The target was an XRE-family helix-turn-helix DNA-binding transcriptional regulator from Bacillales.

Target sequence, possibly a single domain of the protein: MRHWLIIARTEGEVSFTQEEIATKVNVKRQYYGMIEKGTRTPSVSLAKRIANILNFNWVIFFDSKGNNMLLSEADLHRKSEYKSDIS

Starting nanobody, numbered sequentially along the chain: QVQLQESGGGVVGPGGSLRLACAFSGRTDSILGNAWFRQTPGEERDFVAAIGAKSGKPSYGDFVEGRFTITRDNAKNTVNLQMNFLKPEDTADYYCAALVKLPDGNLVAYWGQGTQVTVSS

Co-folded model of the target and the binder:
């Protein structure tokens, strides 16, 4: 479950339903629901479109810690950054 | 930055109750939502509950089965977890988290240091 994505969809300046996001990025609602559940990983193109609608940086979709659990700020900003991300 | 401090952990018998509290401070206007996670040694953190900062809408992990309630007090900058009907399998370190959107658009989490809950028979 990508809880961070659910929160980003519902708690931003504009709140969206799953159906609304799915329509805006031209996928079926069920497929978008699988992305939120974590059972599907979006393509880079789809990740960027979702992130643009929800106004966040798309790279979190592909951070291994971000997909299962939110990363700590220490993990994101410490000198081990080469361990966490190649995107 | 956001700082978080958990409290309210302790030892309780099966069927007992505990109320966890998390005080958060710093750039609290950038918080999108708050969550509780739990962790046992050697395992990854499990999702317990989350609450939206704007909507106040809660969500729960499946194992909660209606036993826990998350609430957020915007005036006090706290998030709470009321835990009822505790089972030995609820024994864990409980971590408070805040999901923050930074000005550059990055989504990051800030974590507290954890509070231990022990349910002993």
């Amino acid at each position: 479950m990508r809880h961070w994505l659910i929160i980003a969809r519902t708690e931003g300046e504009v709140s969206f339903t799953q159906e609304e996001i799915a329509t805006k990025v031209n996928v079926k609602r069920q497929y978008y629901g699988m992305i939120e559940k974590g059972t599907r990983t979006p393509s880079v193109s789809l990740a960027k479109r979702i992130a643009n609608i929800l106004n966040f940086n798309w790279v979190i979709f592909f951070d291994s810690k971000g997909n299962n659990m939110l990363l700590s700020e220490a993990d994101l900003h410490r000198k081990s950054e080469y361990k966490s991300d190649i995107s | 930055q956001v700082q978080l401090q958990e409290s309210g952990g302790g030892v309780v018998g099966p069927g007992g109750s505990l109320r966890l509290a998390c005080a958060f401070s710093g750039r609290t206007d950038s918080i999108l939502g708050n969550a509780w996670f739990r962790q046992t040694p050697g395992e990854e953190r499990d999702f317990v509950a989350a609450i939206g900062a704007k909507s106040g809408k809660p969500s729960y992990g499946d194992f909660v089965e209606g036993r826990f309630t998350i609430t957020r007090d915007n005036a006090k900058n706290t998030v709470n977890l009321q835990m009822n009907f505790l089972k030995p399998e609820d024994t864990a370190d409980y971590y408070c988290a805040a999901l923050v959107k930074l000005p550059d658009g990055n989504l990051v989490a800030y974590w507290g240091q954890g509070t231990q809950v022990t349910v002993s028979s």

All structures and effects on binding described here came from computer prediction, not from experiments at the bench.

The first variant, p.Leu32Tyr/p.Lys54Leu, came out behind the starting design in the prediction. Binder Leu32, in CDR1, had rested against target Glu11. Binder Lys54, in CDR2, had gripped the same glutamate and hydrogen-bonded to the target backbone at Gly12 and Glu13. With both swaps, the model could not place the nanobody reliably. Leucine lacks the amine that lysine offers to backbone oxygens, which may have mattered, though the bulkier tyrosine could also have been responsible.

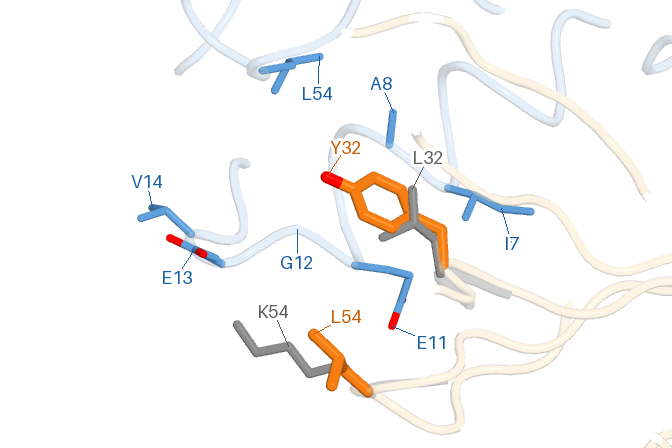
The p.Leu32Tyr/p.Lys54Leu variant laid onto the earlier design's pose near target Glu11, Gly12 and Glu13, with old side chains in gray, new ones in orange and target residues in blue. Here and below, any dashes link polar atoms that lie close in one sampled model; the description keeps to bonds found in a majority of the models.

With p.Ala50Val, the prediction was essentially unchanged. Binder Ala50, in CDR2, had only grazed target Ile7, and the larger valine made proper hydrophobic contact with it. But the nanobody moved, and its Tyr110 stopped leaning on target Glu73, so one contact may simply have paid for another. The starting design remained the parent sequence.

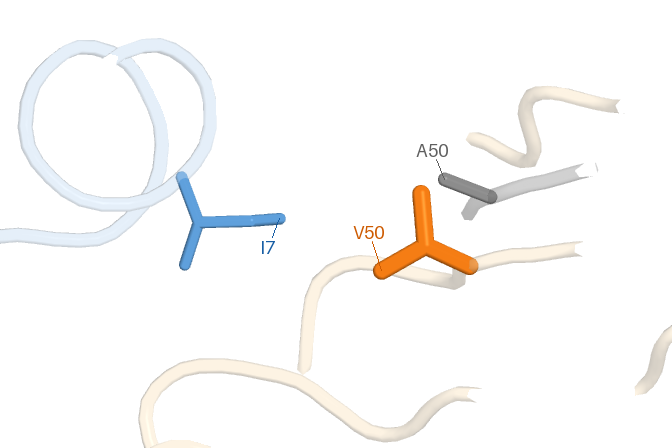
Close-up of p.Ala50Val beside target Ile7.

The swap p.Leu32Gln also came out level in the prediction and was not kept. Where leucine had lain against target Glu11, the polar glutamine merely brushed Ile7, Glu11 and Gly12. In the adjusted pose, binder Phe37 reached target His3 and the backbone of binder Ala53 bonded to target Glu11, while binder Lys57 drew near the like charge of target Arg9. Leucine's contact here seemed to be replaceable.

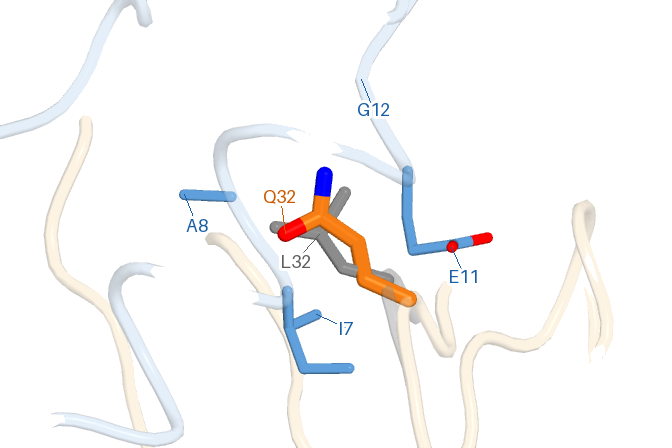
Close-up of p.Leu32Gln with target Ile7, Ala8, Glu11 and Gly12.

For p.Gly52Ser/p.Leu99Arg, the result was a large predicted loss, with no dependable binding geometry. Binder Gly52, in CDR2, had sat just within reach of target Glu11, and binder Leu99, in CDR3, had covered target Trp4 and Ile7. Arginine brought a charge to that greasy helical surface, and serine added a side chain where there had been none. Either could have disrupted the fit.

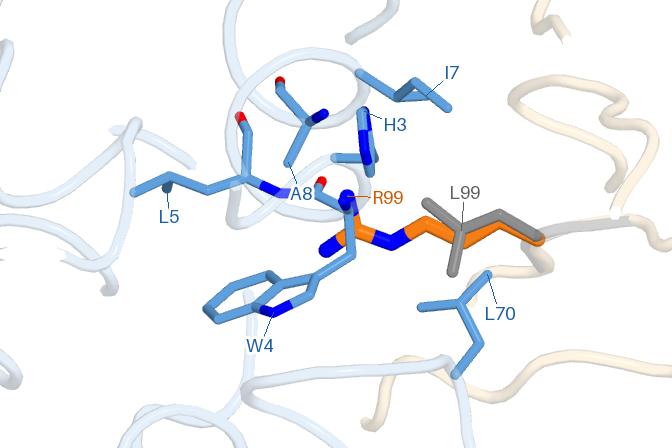
The p.Leu99Arg swap, with the variant laid onto the earlier design's pose near target His3, Trp4, Ile7 and Leu70.

The CDR3 pair p.Val108Glu/p.Ala109Tyr came out ahead in the prediction. Binder Val108 had touched target Leu76, while binder Ala109 had lain against target Leu70 and shared a backbone hydrogen bond with Leu71. Afterwards, the glutamate only skimmed target Met69 and Lys79, and the tyrosine settled against Met69. The nanobody repositioned, giving up the bond from its Lys101 to the target's Leu54 backbone and the packing of its Tyr110 against target Glu73.

An aromatic ring suits a flexible, nonpolar methionine, but the contacts alone did not explain the gain, and neither swap could be credited separately. Both entered the parent sequence.

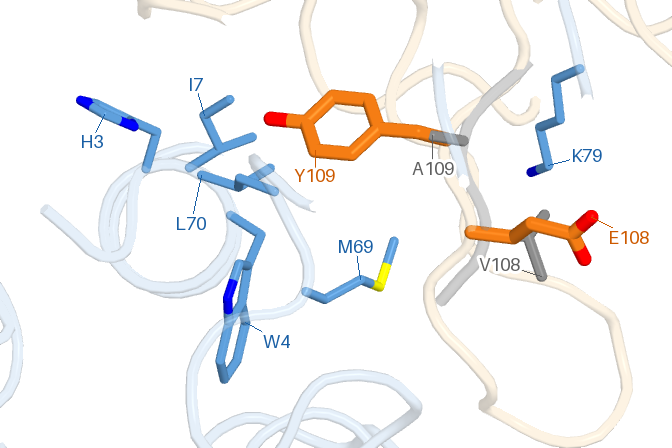
The p.Val108Glu/p.Ala109Tyr swaps near target Met69, Leu70 and Lys79, with the old binder laid onto the new pose.

On that background, p.Gly52Asn fell far behind in the prediction. Glycine had hardly met target Glu11, whereas asparagine pressed against it and hydrogen-bonded to both Thr10 and Glu11. As the nanobody moved, however, its Lys54 lost the bond to the target's Gly12 backbone and its Leu107 left target Trp4. Making room for a side chain apparently cost more than the new bonds returned.

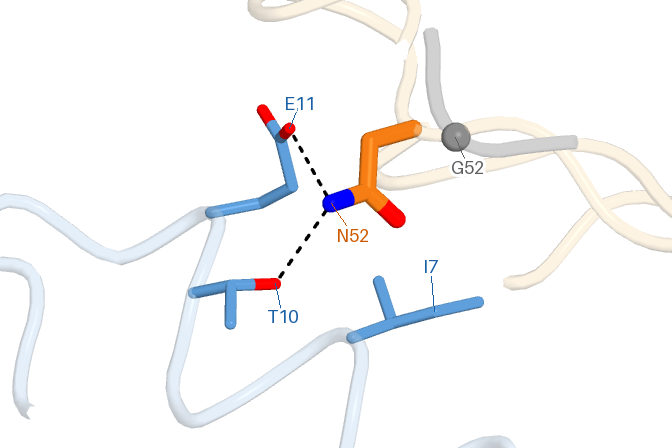
Close-up of p.Gly52Asn with target Ile7, Thr10 and Glu11.

The CDR1 swap p.Gly33Gln produced a large predicted loss. Binder Gly33 had made only glancing contact with target Ile7, and with glutamine there the model found no convincing arrangement of the complex. A long polar side chain may not have fitted beside that hydrophobic residue, or the loop may have needed glycine's backbone flexibility.

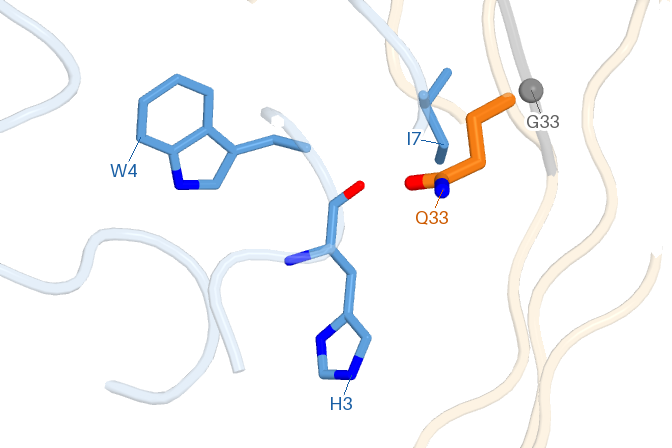
The p.Gly33Gln variant laid onto the earlier design's pose beside target His3, Trp4 and Ile7.

Combining p.Ser55Thr/p.Gly105Leu gave a predicted gain. In CDR2, threonine preserved serine's backbone and side-chain hydrogen bonds to target Glu11 and, with its extra methyl group, also nestled against that residue. In CDR3, leucine kept glycine's backbone bond to target Asn57 while adding contact with target Asn55 and Phe56. Binder Leu107 slipped away from target Trp4 as the pose adjusted.

Each swap added packing without sacrificing its own hydrogen bonds, a plausible source of the improvement, although their shares could not be separated. The parent sequence took on both.

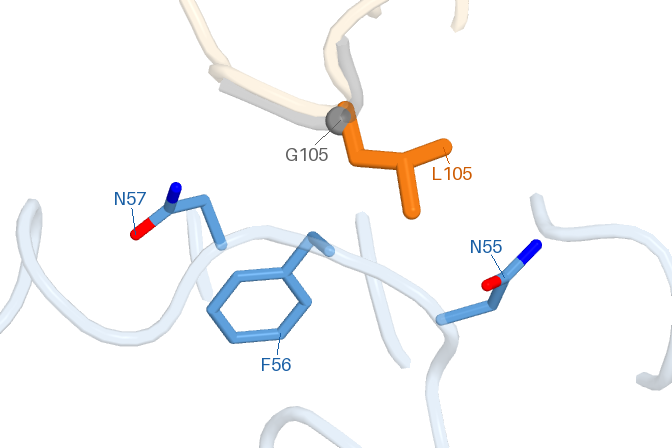
Close-up of p.Gly105Leu against target Asn55, Phe56 and Asn57.

Next, p.Leu107Phe came out far behind in the prediction. This CDR3 leucine had rested on target Phe56 and Ile60, and phenylalanine reached those plus Trp4 and Ala8. In the altered pose, though, binder Asn106 lost its packing with target Asn57, and binder Tyr109, which lay against target Trp4 in the parent sequence, came away from it. The rigid ring may have been too big for this hydrophobic site, gaining its contacts at its neighbors' expense.

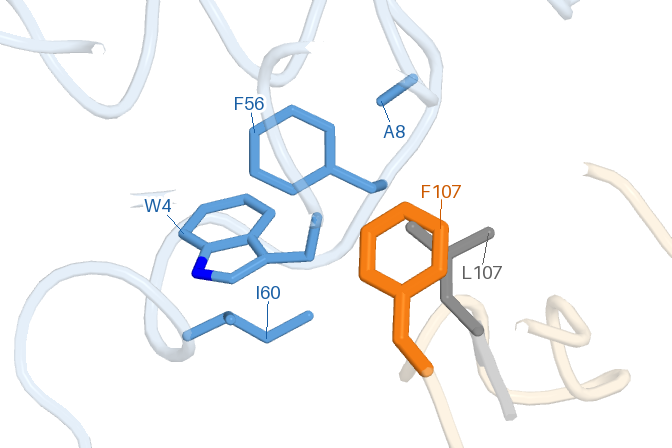
Close-up of p.Leu107Phe among target Trp4, Ala8, Phe56 and Ile60.

A large predicted loss followed p.Lys54Asp/p.Tyr109Glu. Binder Lys54 had held target Glu11 and the Gly12 backbone, but aspartate made no lasting contact. Binder Tyr109 had hydrogen-bonded to target His3 and lain against His3 and Trp4; glutamate instead touched and bonded to target Trp4 and Asn67. The binder gained some contact with target Ile7 and Gly12, but its Leu32 left target Glu11 and its Phe47 left target Met1 and His3.

An acid facing the target's Glu11 and Glu13 was probably unwelcome, and removing the ring at binder position 109 could have hurt as well.

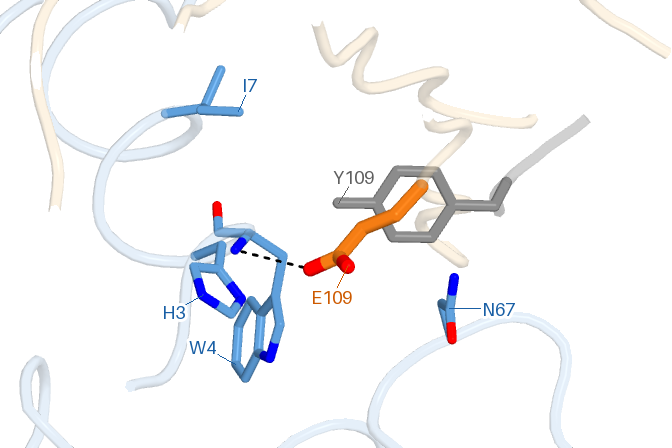
Close-up of p.Tyr109Glu with target His3, Trp4, Ile7 and Asn67.

Tried on the updated parent sequence, p.Gly52Asn again finished far behind in the prediction. As before, asparagine turned glycine's faint contact into hydrogen bonds with target Thr10 and Glu11. This time binder Leu107 regained target Trp4, but binder Thr55 lost its whole hold on target Glu11. In both backgrounds, the asparagine seemed to displace an existing CDR2 interaction.

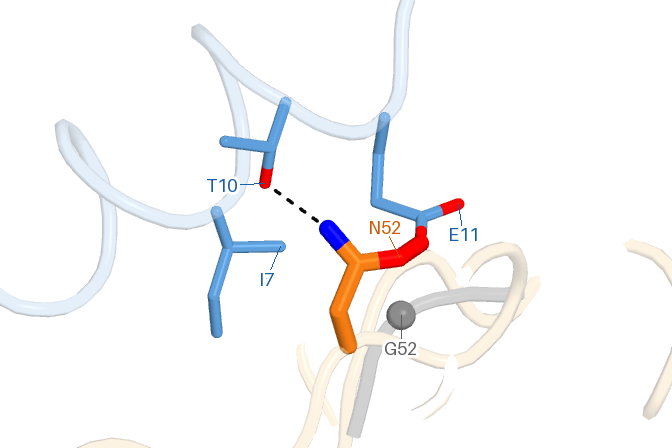
Close-up of p.Gly52Asn in the Thr55-containing binder, beside target Ile7, Thr10 and Glu11.

The variant p.Lys54Tyr/p.Leu105Ile came out behind in the prediction. Tyrosine retained only the backbone bond to target Glu11, losing lysine's packing there and its bond to target Gly12. Isoleucine kept leucine's contacts with target Asn55, Phe56 and Asn57 and fitted more closely against Asn57. Binder Leu107 and Trp111 also picked up target Trp4 and Met69, respectively. The lost contacts made the lysine swap the likelier cause, although it was not tested alone.

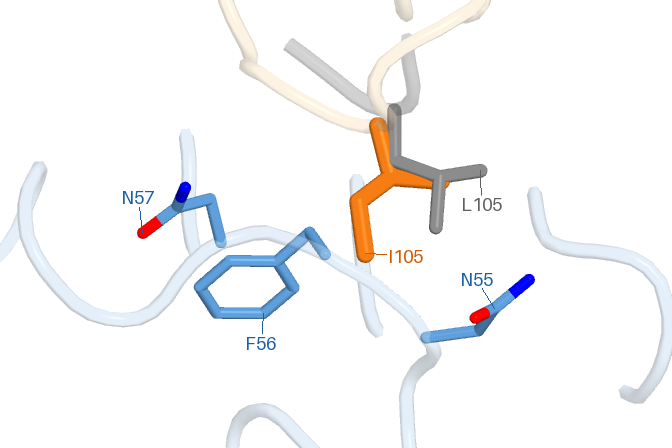
Close-up of p.Leu105Ile against target Asn55, Phe56 and Asn57.

The single swap p.Tyr109Trp brought a predicted gain. Tryptophan gave up tyrosine's hydrogen bond and packing with target His3 but stayed against target Trp4. The nanobody resettled so that its Leu107 also met Trp4 and its framework Trp111 met target Met69. Meanwhile, binder Phe37, Phe47 and Leu105 lost touch with target His3, Met1 and Asn55, respectively.

The broader ring may have completed a better hydrophobic cluster around target Trp4, worth more than the polar bond it replaced. Trp109 joined the parent sequence.

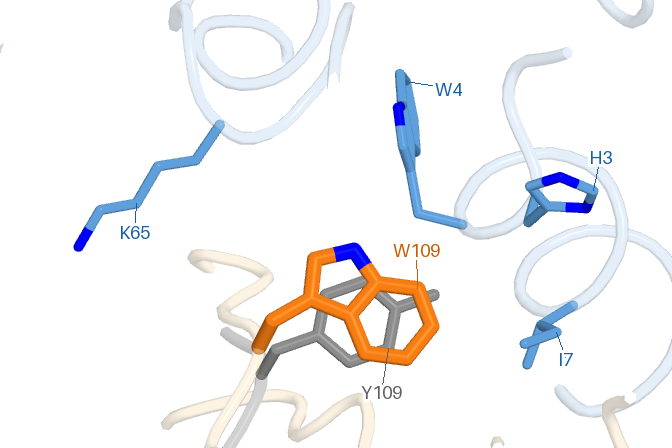
Close-up of p.Tyr109Trp with target His3, Trp4, Ile7 and Lys65.

With p.Leu99Phe/p.Asp104Asn, the design slipped behind in the prediction. Phenylalanine kept leucine's contacts with target Trp4 and Ile7 and extended to Ile60. In the same CDR3 loop, Asp104 had just grazed target Asn57, and asparagine found no consistent partner. Binder Lys101 and Leu105 recovered contacts with target Leu54 and Asn55, but binder Phe37 and Trp111 both left target Met69, and binder Asn106 loosened against target Asn57. Extra bulk at position 99 might have tilted the nanobody, though an effect of the removed charge could not be excluded.

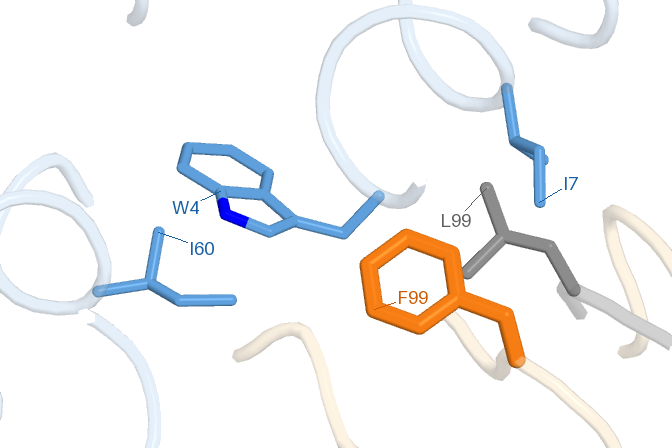
Close-up of p.Leu99Phe with target Trp4, Ile7 and Ile60.

Restoring the original alanine with p.Trp109Ala led to a predicted loss. The small residue abandoned target Trp4 and lay along target Asn68, Met69 and Leu70. Binder Phe37 moved from target Met69 to Leu70, and binder Lys101 and Leu105 again reached target Leu54 and Asn55. Since only one residue had changed, this supported the idea that a large ring against target Trp4 was worth more than a small side chain touching the loop.

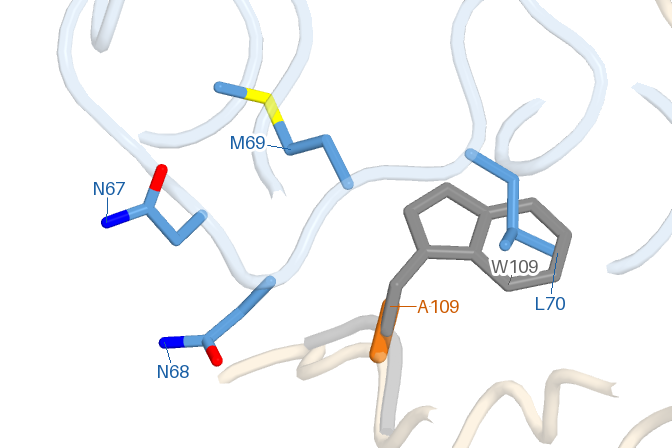
The p.Trp109Ala swap near target Asn67, Asn68, Met69 and Leu70, with the old binder laid onto the new pose.

The CDR3 variant p.Leu105Asn/p.Asn106Lys came out about even in the prediction. Asparagine at binder position 105 kept leucine's contact with target Phe56 and its backbone bond to Asn57, and added a hydrogen bond to target Asn55. Lysine at position 106 still lay against target Asn57 but lacked the former hydrogen bond. The pose moved, and the bond gained may have offset the bond lost. The parent sequence stayed as it was.

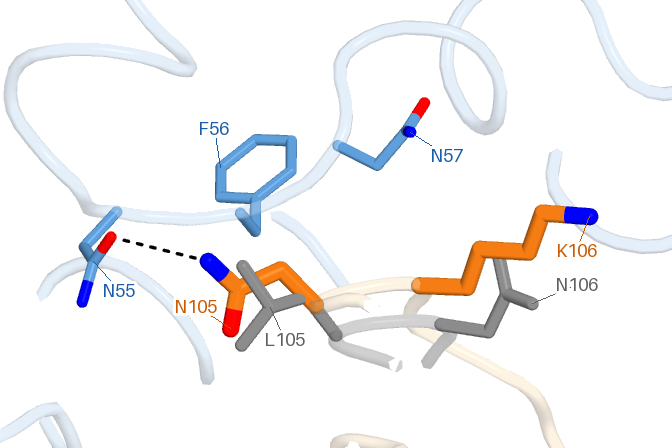
Close-up of p.Leu105Asn/p.Asn106Lys with target Asn55, Phe56 and Asn57.

The best design overall carried p.Ser55Thr/p.Gly105Leu/p.Val108Glu/p.Ala109Trp. It came out far ahead of the start in the prediction, with a confidently modelled interface.

Final nanobody sequence: QVQLQESGGGVVGPGGSLRLACAFSGRTDSILGNAWFRQTPGEERDFVAAIGAKTGKPSYGDFVEGRFTITRDNAKNTVNLQMNFLKPEDTADYYCAALVKLPDLNLEWYWGQGTQVTVSS

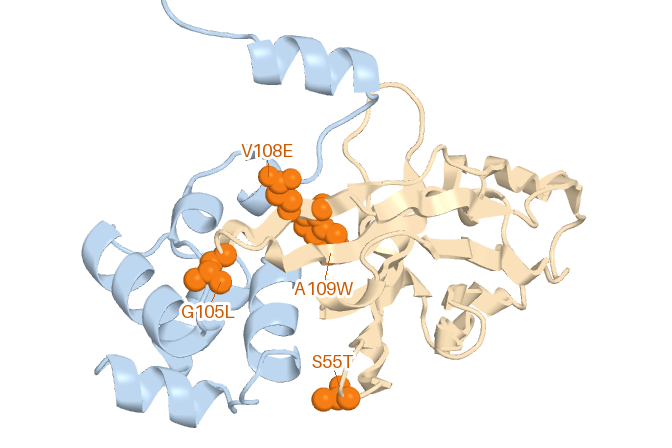
The whole final complex, with the target in pale blue, the binder in pale orange and side chains that differ from the start as orange spheres.

The predictions favored hydrophobic cover for target Trp4, Ile7, Phe56 and Ile60, supplied by leucines at binder positions 99 and 107 and a large aromatic, preferably tryptophan, at 109. Framework Phe47 met target His3, while Phe37 and Trp111 met target Met69. Around target Glu11, the preferred binder residues were a small hydroxyl-bearing side chain at 55 and lysine at 54, which also bonded to the target's Gly12 and Glu13 backbone. Binder Lys101 added a salt bridge to target Glu13. Binder position 105 bonded to target Asn57 through its backbone and accepted leucine or, alongside Lys106, asparagine. The value of binder Glu108 was never isolated.

The predictions argued against replacing binder Gly33 or Gly52, putting phenylalanine at 107 or shrinking 109 to alanine. Variants that replaced binder Lys54 or Leu99 also fell behind every time, though always with a second swap present. New contacts tended to help most when the surrounding hydrogen bonds and hydrophobic packing largely survived.